The starting design was a 113-residue nanobody (VHH), and the structure prediction could not settle on where it sat against its target, a DUF960 domain-containing protein from Clostridium. The target sequence used may represent just one domain of that protein.

Target sequence: MFDNKRYITIGIHESVDEEIQMEIWNIIDELKSMNNFHMDYLQVFELKTIENTKEFNNVYNQEVVHFQEQPEYRQQIFLKVDNPVNVKIYVIDDSEHTVMMKASEY

Starting design: QVQLQESGGGLVQPGGSLRLSCAASGTDLSISQNGWYRQAPGKERELVASIDSRGKEYYAESVEGRFTISRDNVKNTLYLQMNSLKPEDTAMYYCRDYRYNSWGQGTQVTVSS

Predicted starting complex, target first:
């Protein structure tokens, strides 16, 4: 799973900084390294900008909620990036390719 | 069961240094985001520094350049090196593992003459 060549869509290229793309790919690589973890063919990433809060003390500006449905798995990841965005992203294994796309492009 | 144990706090004079440790069991710190928070009396708990699974470090503006977060993946231990300490750094310091949303019990840092 997720062992094929990696591609991004035009929508990703145009609206999601390379820094954020790299973070998403790093999450995929971390999942692949997890012992006894079965990756679903569809990985979902909900990206939301973080407003200034006292708790986060301006350390982060990007939230990433990652999940898959089968088996159920969810994690929340906080980042500081140059250009935070609000977007829903899919990373899909179609057995021949690994593709990062906006959910709106699916 | 996830367990986090902080140590290394104490009393130190302004300008001094301390190194905090957070030993973890029941979780692998190397595959998650981890952080140090602090809470001074009468204040809300606030994030001080964090480190992600790839080793990227994040700092609050008030400690950047003075504090250094690090992780020893072999010992499964999170560190906070605190240099140039100020009275404002006086607080209970907690480590957090984000994967399981687990917290330690805290270690007191007191900076005073």
């Amino acid at each position: 799973m997720f062992d094929n060549k990696r591609y991004i869509t035009i929508g990703i290229h145009e609206s999601v900084d390379e820094e954020i793309q790299m973070e998403i790919w790093n999450i995929i690589d971390e999942l692949k390294s997890m012992n006894n973890f079965h990756m679903d063919y569809l990985q979902v990433f909900e990206l939301k900008t973080i407003e200034n809060t006292k708790e986060f003390n301006n350390v982060y500006n990007q939230e990433v909620v990652h999940f898959q449905e089968q088996p159920e798995y969810r994690q929340q990841i906080f980042l500081k990036v140059d250009n935070p965005v609000n977007v829903k992203i899919y990373v899909i294994d179609d057995s021949e390719h690994t593709v990062m796309m906006k959910a709106s492009e699916y | 069961q996830v367990q986090l144990q902080e140590s290394g706090g104490g009393l130190v004079q302004p300008g001094g240094s301390l190194r905090l440790s957070c030993a973890a069991s029941g979780t692998d710190l190397s595959i998650s985001q981890n952080g140090w928070y602090r809470q001074a009396p009468g204040k809300e708990r606030e994030l001080v520094a964090s480190i992600d699974s790839r080793g990227k470090e994040y700092y609050a503006e008030s400690v950047e350049g003075r504090f250094t977060i690090s992780r020893d993946n072999v010992k499964n231990t999170l560190y906070l090196q605190m240099n140039s300490l100020k009275p404002e750094d006086t607080a209970m310091y907690y480590c957090r593992d984000y994967r399981y949303n687990s917290w330690g019990q805290g270690t007191q840092v007191t900076v005073s003459s």

All structures and outcomes were computed rather than measured, with each edit's effect inferred from the predicted interface. Residues are numbered sequentially along each chain, without an antibody numbering scheme. Every edit was made in the binder, on the current lead, which at first was the starting design.

## Variant 1: Q33E

Q33E replaced a neutral amide in CDR1 with a negatively charged group of similar size. With the starting design's position unresolved, Q33 had no known partner. The variant's predicted affinity for the target decreased. Its position was also uncertain, so no specific contact explained the loss.

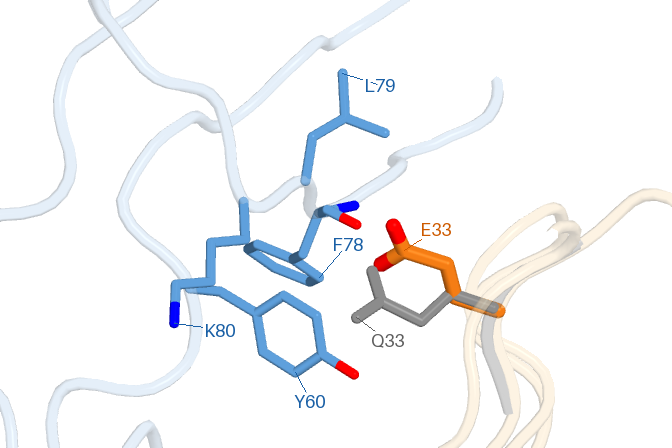
Q33E near target Y60, F78 and K80, with the old binder laid onto the new pose; in the close-ups, the old side chain is gray, the new one orange and target residues blue. Dashes in these pictures mark polar contacts in a single prediction; the discussion ignores those that don't recur across predictions.

## Variant 2: K56A

K56A trimmed a CDR2 lysine, which had no established contacts, to a methyl group. In the model, this appeared to leave binding unaffected. A56 made no consistent contact with the target, and the lysine's length and charge seemed dispensable at this stage.

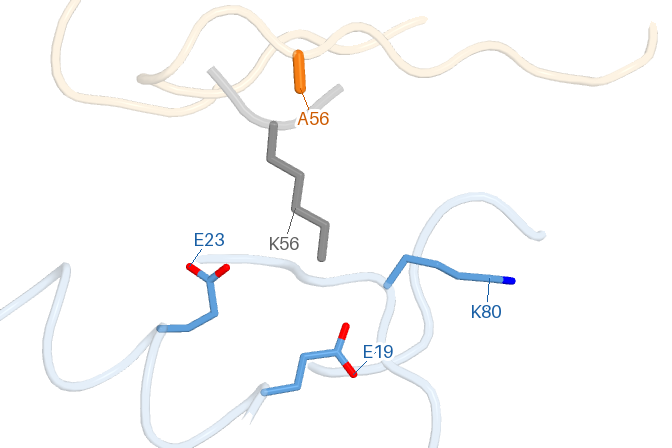
K56A with target E19, E23 and K80.

## Variant 3: Y59L

Y59L exchanged a CDR2 tyrosine with no assigned partner for an aliphatic side chain. The variant was predicted to bind about as well as the current lead. L59 only grazed target V59, probably burying too little surface to matter.

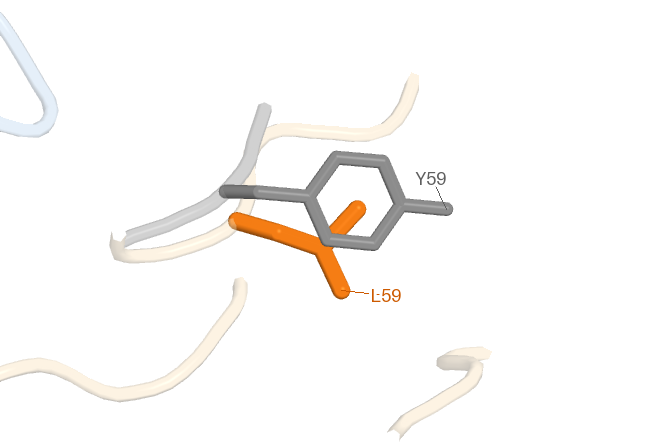
Y59L, with no target residue close enough to be drawn.

## Variant 4: K56Y

K56Y put an aromatic ring in place of the same CDR2 lysine, whose surroundings were still undefined. The modelled interface was plausibly as stable as before. Y56 found no lasting partner on the target. Similar results with small and large replacements suggested that this position contributed little.

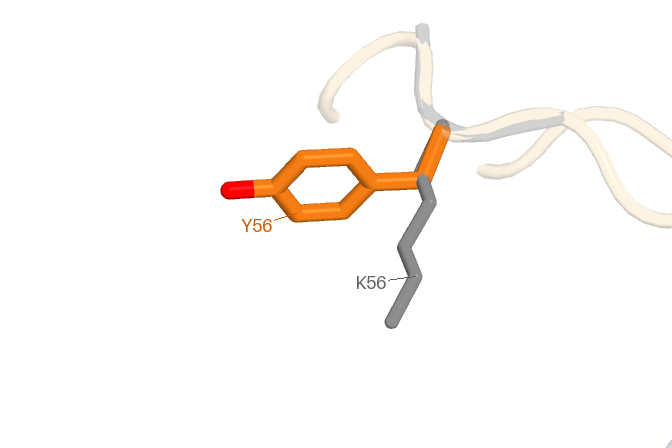
K56Y, with the old binder laid onto the new pose and no target residue near enough to show.

## Variant 5: S50N

S50N replaced a small CDR2 hydroxyl, as yet without a known contact, with a bulkier amide. The binder showed a loss in predicted affinity relative to the current lead. It still could not be placed reliably, so crowding by the larger group was only a conjecture.

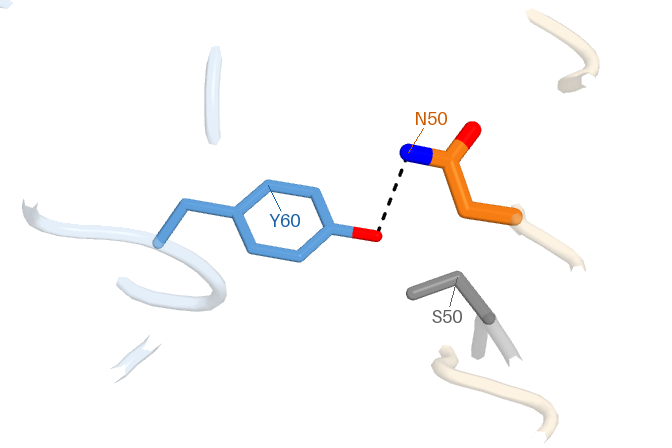
S50N beside target Y60.

## Variant 6: Y59T

Y59T substituted a short, polar, branched residue for the CDR2 tyrosine, which had no defined target contacts. Predicted affinity was maintained. The binding arrangement remained uncertain, but for a second time the ring had been removed at no apparent cost.

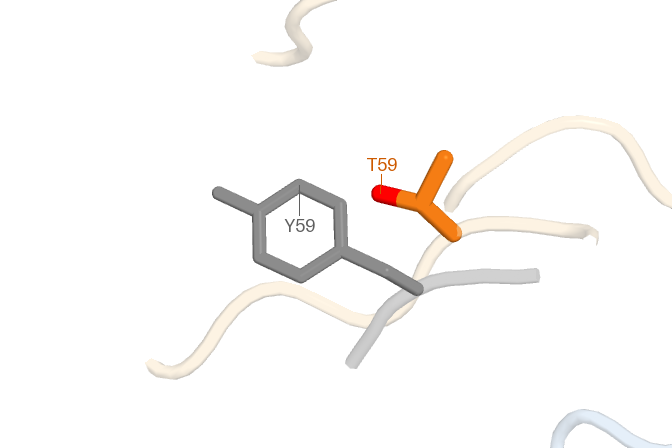
Y59T, with no target residue within drawing range.

## Variant 7: Q33D

Q33D shortened the CDR1 glutamine and gave it a negative charge; its original partners were still unknown. The edit appeared to impair modelled binding, and no dependable pose emerged. Both acidic replacements had now fared worse, suggesting that this site disfavored negative charge or needed the amide, which can donate hydrogen bonds as a carboxylate cannot.

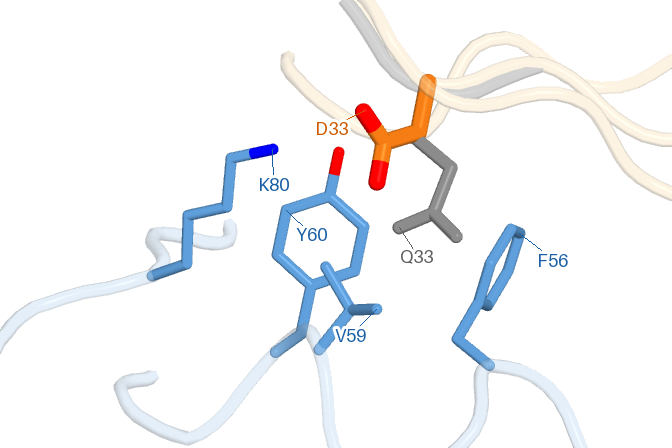
Q33D with target F56, V59, Y60 and K80, the old binder laid onto the new pose.

## Variant 8: Y58W

Y58W enlarged another CDR2 tyrosine, also without established contacts, to a double ring. This variant was predicted to bind the target less well. W58 could not be located reliably against the target, leaving the cause unclear.

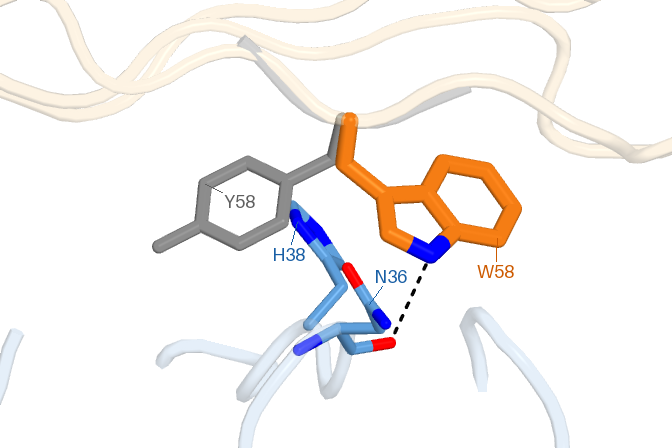
Y58W near target N36 and H38, with the old binder laid onto the new pose.

## Variant 9: Y59I

Y59I placed a branched hydrophobic residue at a CDR2 position where tyrosine had no identified partner. The computed interface was about as stable as before, and its geometry stayed unresolved. Leucine, threonine and isoleucine had all been tolerated, as expected of a side chain lying largely outside the interface.

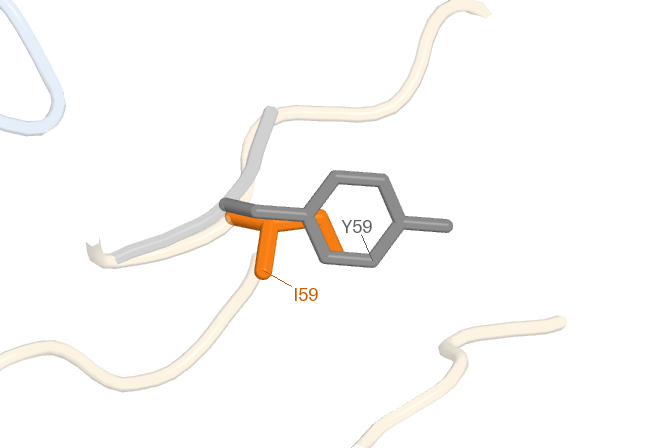
Y59I, with no target residue lying close enough to appear.

## Variant 10: Y58V

Y58V replaced the CDR2 tyrosine at position 58, still lacking a known partner, with a small hydrophobic residue. Predicted affinity was on a par with the current lead. V58 rested against V59 and Y60 in a target loop. These were chemically suitable neighbors, but the contact brought no clear advantage.

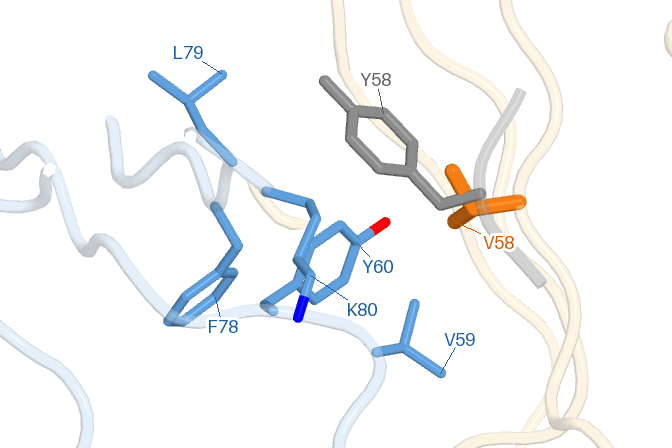
Y58V with target V59, Y60, F78 and K80.

## Variant 11: S53T

S53T added a methyl group to a CDR2 serine with no defined contacts, keeping its hydroxyl. The variant's predicted affinity increased, and it became the current lead.

T53 only brushed E30 on a target helix, which seemed too little to explain the gain. Threonine's branching restricts backbone motion, so it may have steadied CDR2. The binder could now be placed on the target, giving later edits a set of contacts for comparison.

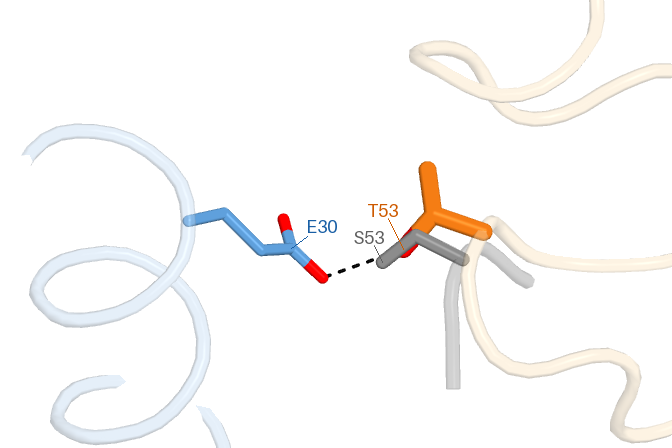
S53T beside target E30.

## Variant 12: Y58W

Y58W was tried again, now alongside T53. In the current lead, Y58 lay against target V59 and Y60. Tryptophan once more appeared to impair modelled binding, and the binder lost its well-defined placement. The two results together suggested that the double ring was too bulky for this site.

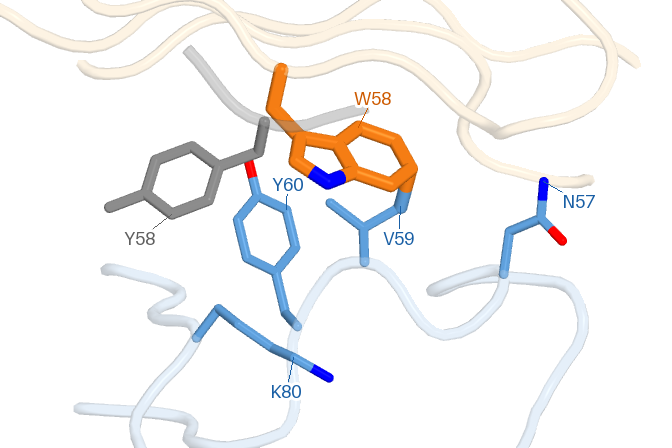
Y58W with target N57, V59, Y60 and K80.

## Variant 13: Q33L

Q33L exchanged the CDR1 amide for a hydrocarbon side chain. Q33 had rested against F78, in a target strand, and formed a hydrogen bond to its backbone. The variant was predicted to bind worse, and its position became uncertain. Leucine offered a surface for packing but no hydrogen-bonding group. As glutamate and aspartate had also been unfavorable, the neutral amide was probably what suited this strand.

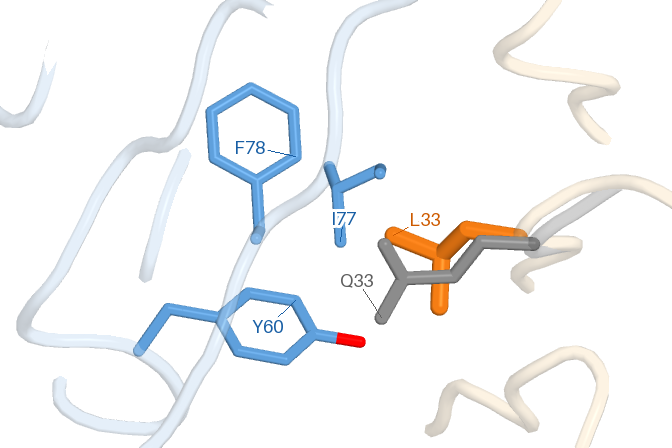
Q33L with target Y60, I77 and F78, the variant laid onto the earlier design's pose.

## Variant 14: R99T

R99T shortened a CDR3 arginine that had formed a hydrogen bond with Y73 in a target strand. The modelled interface was plausibly less stable, and the binder no longer adopted a clear position. Threonine may have been too short to reach Y73, although the loss of positive charge could also have contributed.

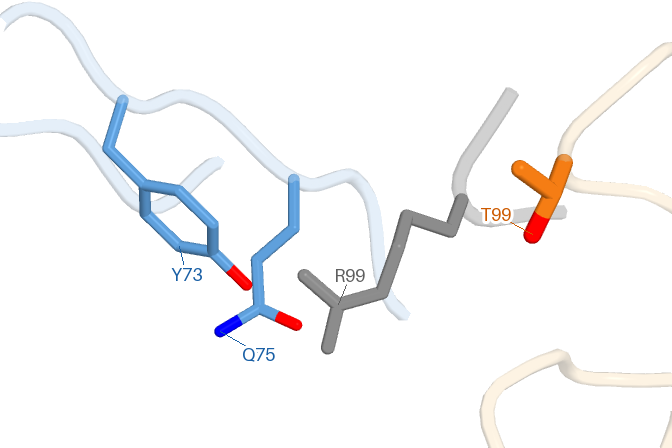
R99T near target Y73 and Q75.

## Variant 15: Y98H

Y98H put a smaller, more polar ring in CDR3, where Y98 had nestled against target Y60 and F78. The binder's predicted affinity matched that of the current lead, which was retained.

H98 kept both contacts, suggesting that either ring could serve. Elsewhere, binder L47 gained a backbone-to-backbone hydrogen bond with target E55, binder A60 met target N57, and binder R99 leaned on target Y73. Binder Y37 lost its hydrogen bond to the target E55 backbone, while binder E44 and E46 lost their packing against target K54. These shifts apparently balanced out.

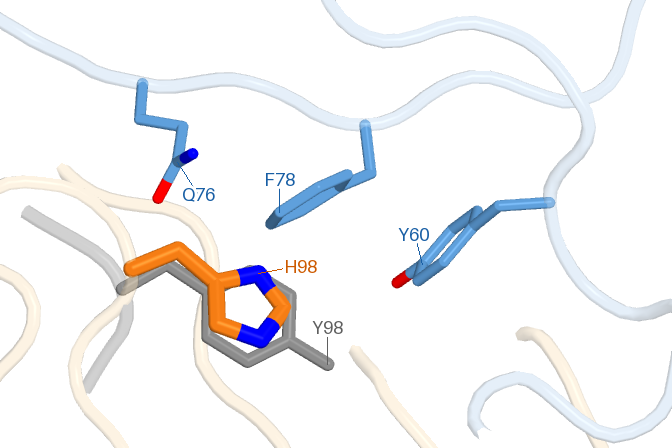
Y98H with target Y60, Q76 and F78.

## Variant 16: Y58S

Y58S replaced the CDR2 ring that lay against target V59 and Y60 with a small polar side chain. Predicted affinity was essentially maintained. S58 made only glancing contact with V59. That so much packing could be given up without penalty implied that tyrosine had been providing little net benefit.

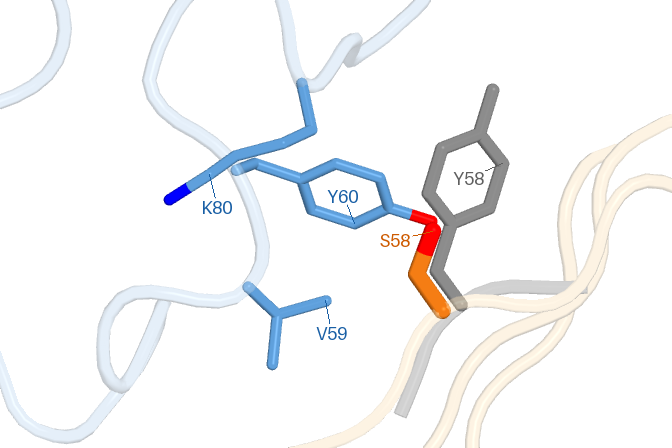
Y58S with target V59, Y60 and K80.

## Variant 17: Y58L

Y58L placed a medium-sized aliphatic side chain where the CDR2 tyrosine had touched target V59 and Y60. In the model, the edit greatly enhanced binding. The variant, carrying both S53T and Y58L, became the current lead.

L58 kept both contacts and added one with target K80, whose long side chain offers a hydrocarbon surface. Leucine probably fitted among these three residues where serine and valine were too short, tyrosine too flat and rigid, and tryptophan too large.

The wider interface also adjusted. Binder Y98 gained a hydrogen bond to target Y60, and binder E46 gave up its packing and salt bridge with target K54 to lie against target N57. Binder L47 replaced binder Y37 as the hydrogen-bond partner of the target E55 backbone. That last exchange had also accompanied Y98H, so it was unlikely to explain the gain alone.

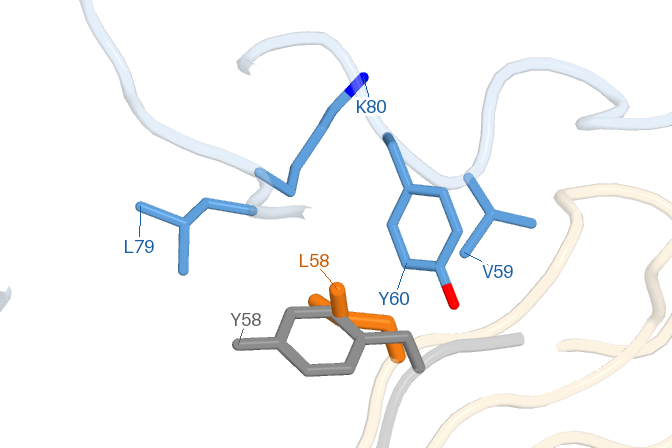
Y58L with target V59, Y60, L79 and K80.

## Variant 18: R54I

R54I replaced a long, positively charged CDR2 residue with a short hydrophobic one. R54 had lain against N26 on a target helix. The variant was predicted to bind far worse and could no longer be placed with confidence. One lost contact hardly explained so large a drop. Target E23 and E30 flank N26 on the same helical face, so arginine may have supplied a favorable charge even without forming a salt bridge.

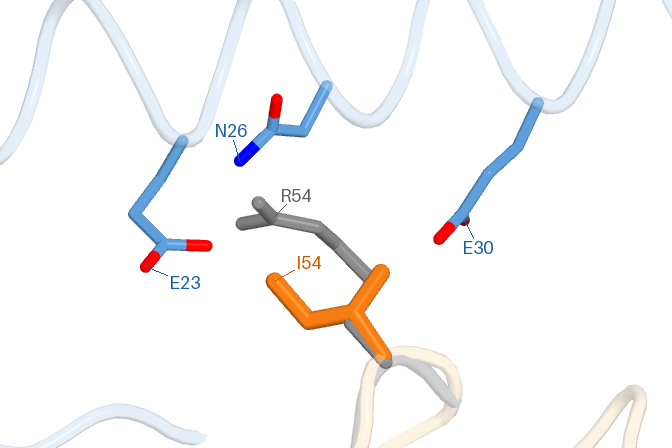
R54I with target E23, N26 and E30, the variant laid onto the earlier design's pose.

## Variant 19: R54W

R54W substituted a large aromatic group for the same arginine, which had rested on target N26. The modelled interface was much less stable, and the binder's position again became uncertain. Bulk evidently could not stand in for arginine. Both replacements were consistent with this acidic surface preferring a flexible, positively charged partner.

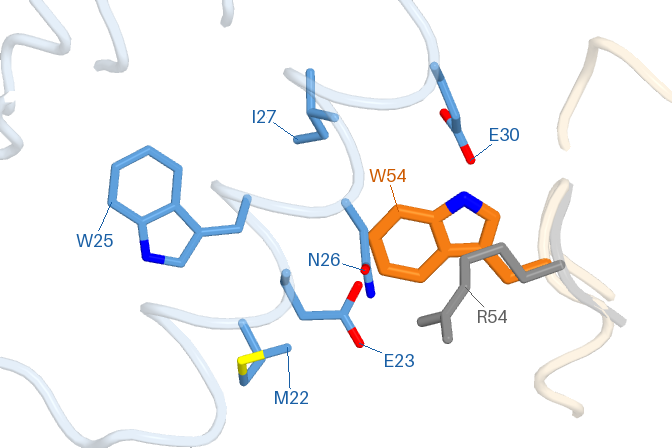
R54W with target E23, W25, N26 and E30, the variant laid onto the earlier design's pose.

## The final design and the target's preferences

The best design overall carried S53T and Y58L. It was predicted to bind far better than the starting design, with moderate confidence in the modelled interface.

Final design: QVQLQESGGGLVQPGGSLRLSCAASGTDLSISQNGWYRQAPGKERELVASIDTRGKELYAESVEGRFTISRDNVKNTLYLQMNSLKPEDTAMYYCRDYRYNSWGQGTQVTVSS

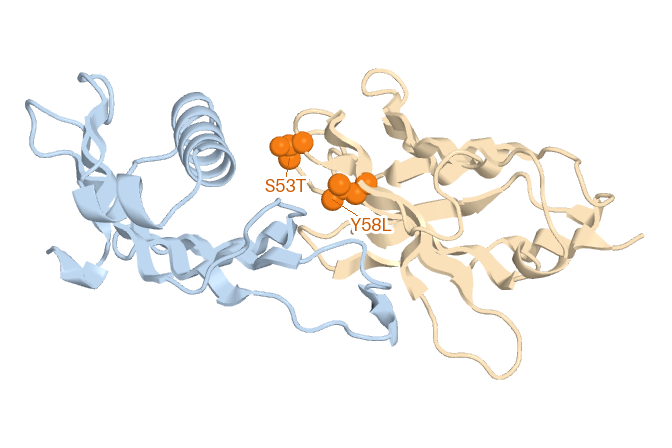
The whole final complex, with the target pale blue, the binder pale orange and the side chains that differ from the start as orange spheres.

The predictions favored an interface centered on target V59, Y60, F78 and K80. Binder position 58 did best with leucine against V59, Y60 and K80. Position 98 suited a ring against Y60 and F78, with tyrosine also forming a hydrogen bond to Y60. Binder Q33 supplied a neutral amide for the F78 backbone, and the small binder S50 touched and hydrogen-bonded to Y60.

At the acidic target helix, the predictions favored binder T53, which formed a hydrogen bond to E30 in the final model, and binder R54 against N26. Binder D52 lay close to the like-charged target E23, a possible liability that went untested. Arginine was also preferred to threonine at binder position 99, although its bond to target Y73 was not among the final contacts.

The binder's framework, never edited, provided the rest. Y37 touched target E55, R45 formed a salt bridge with it, and E44 and E46 met target K54 and N57, respectively. Binder L47 lay against target F56, V59 and Y60 while making backbone hydrogen bonds to E55 and N57.

Binder positions 56 and 59 were indifferent to the edits tried on the starting design. The predictions argued against acidic residues or leucine at 33, asparagine at 50, tryptophan at 58 and, most strongly, hydrophobic replacements for the arginine at 54.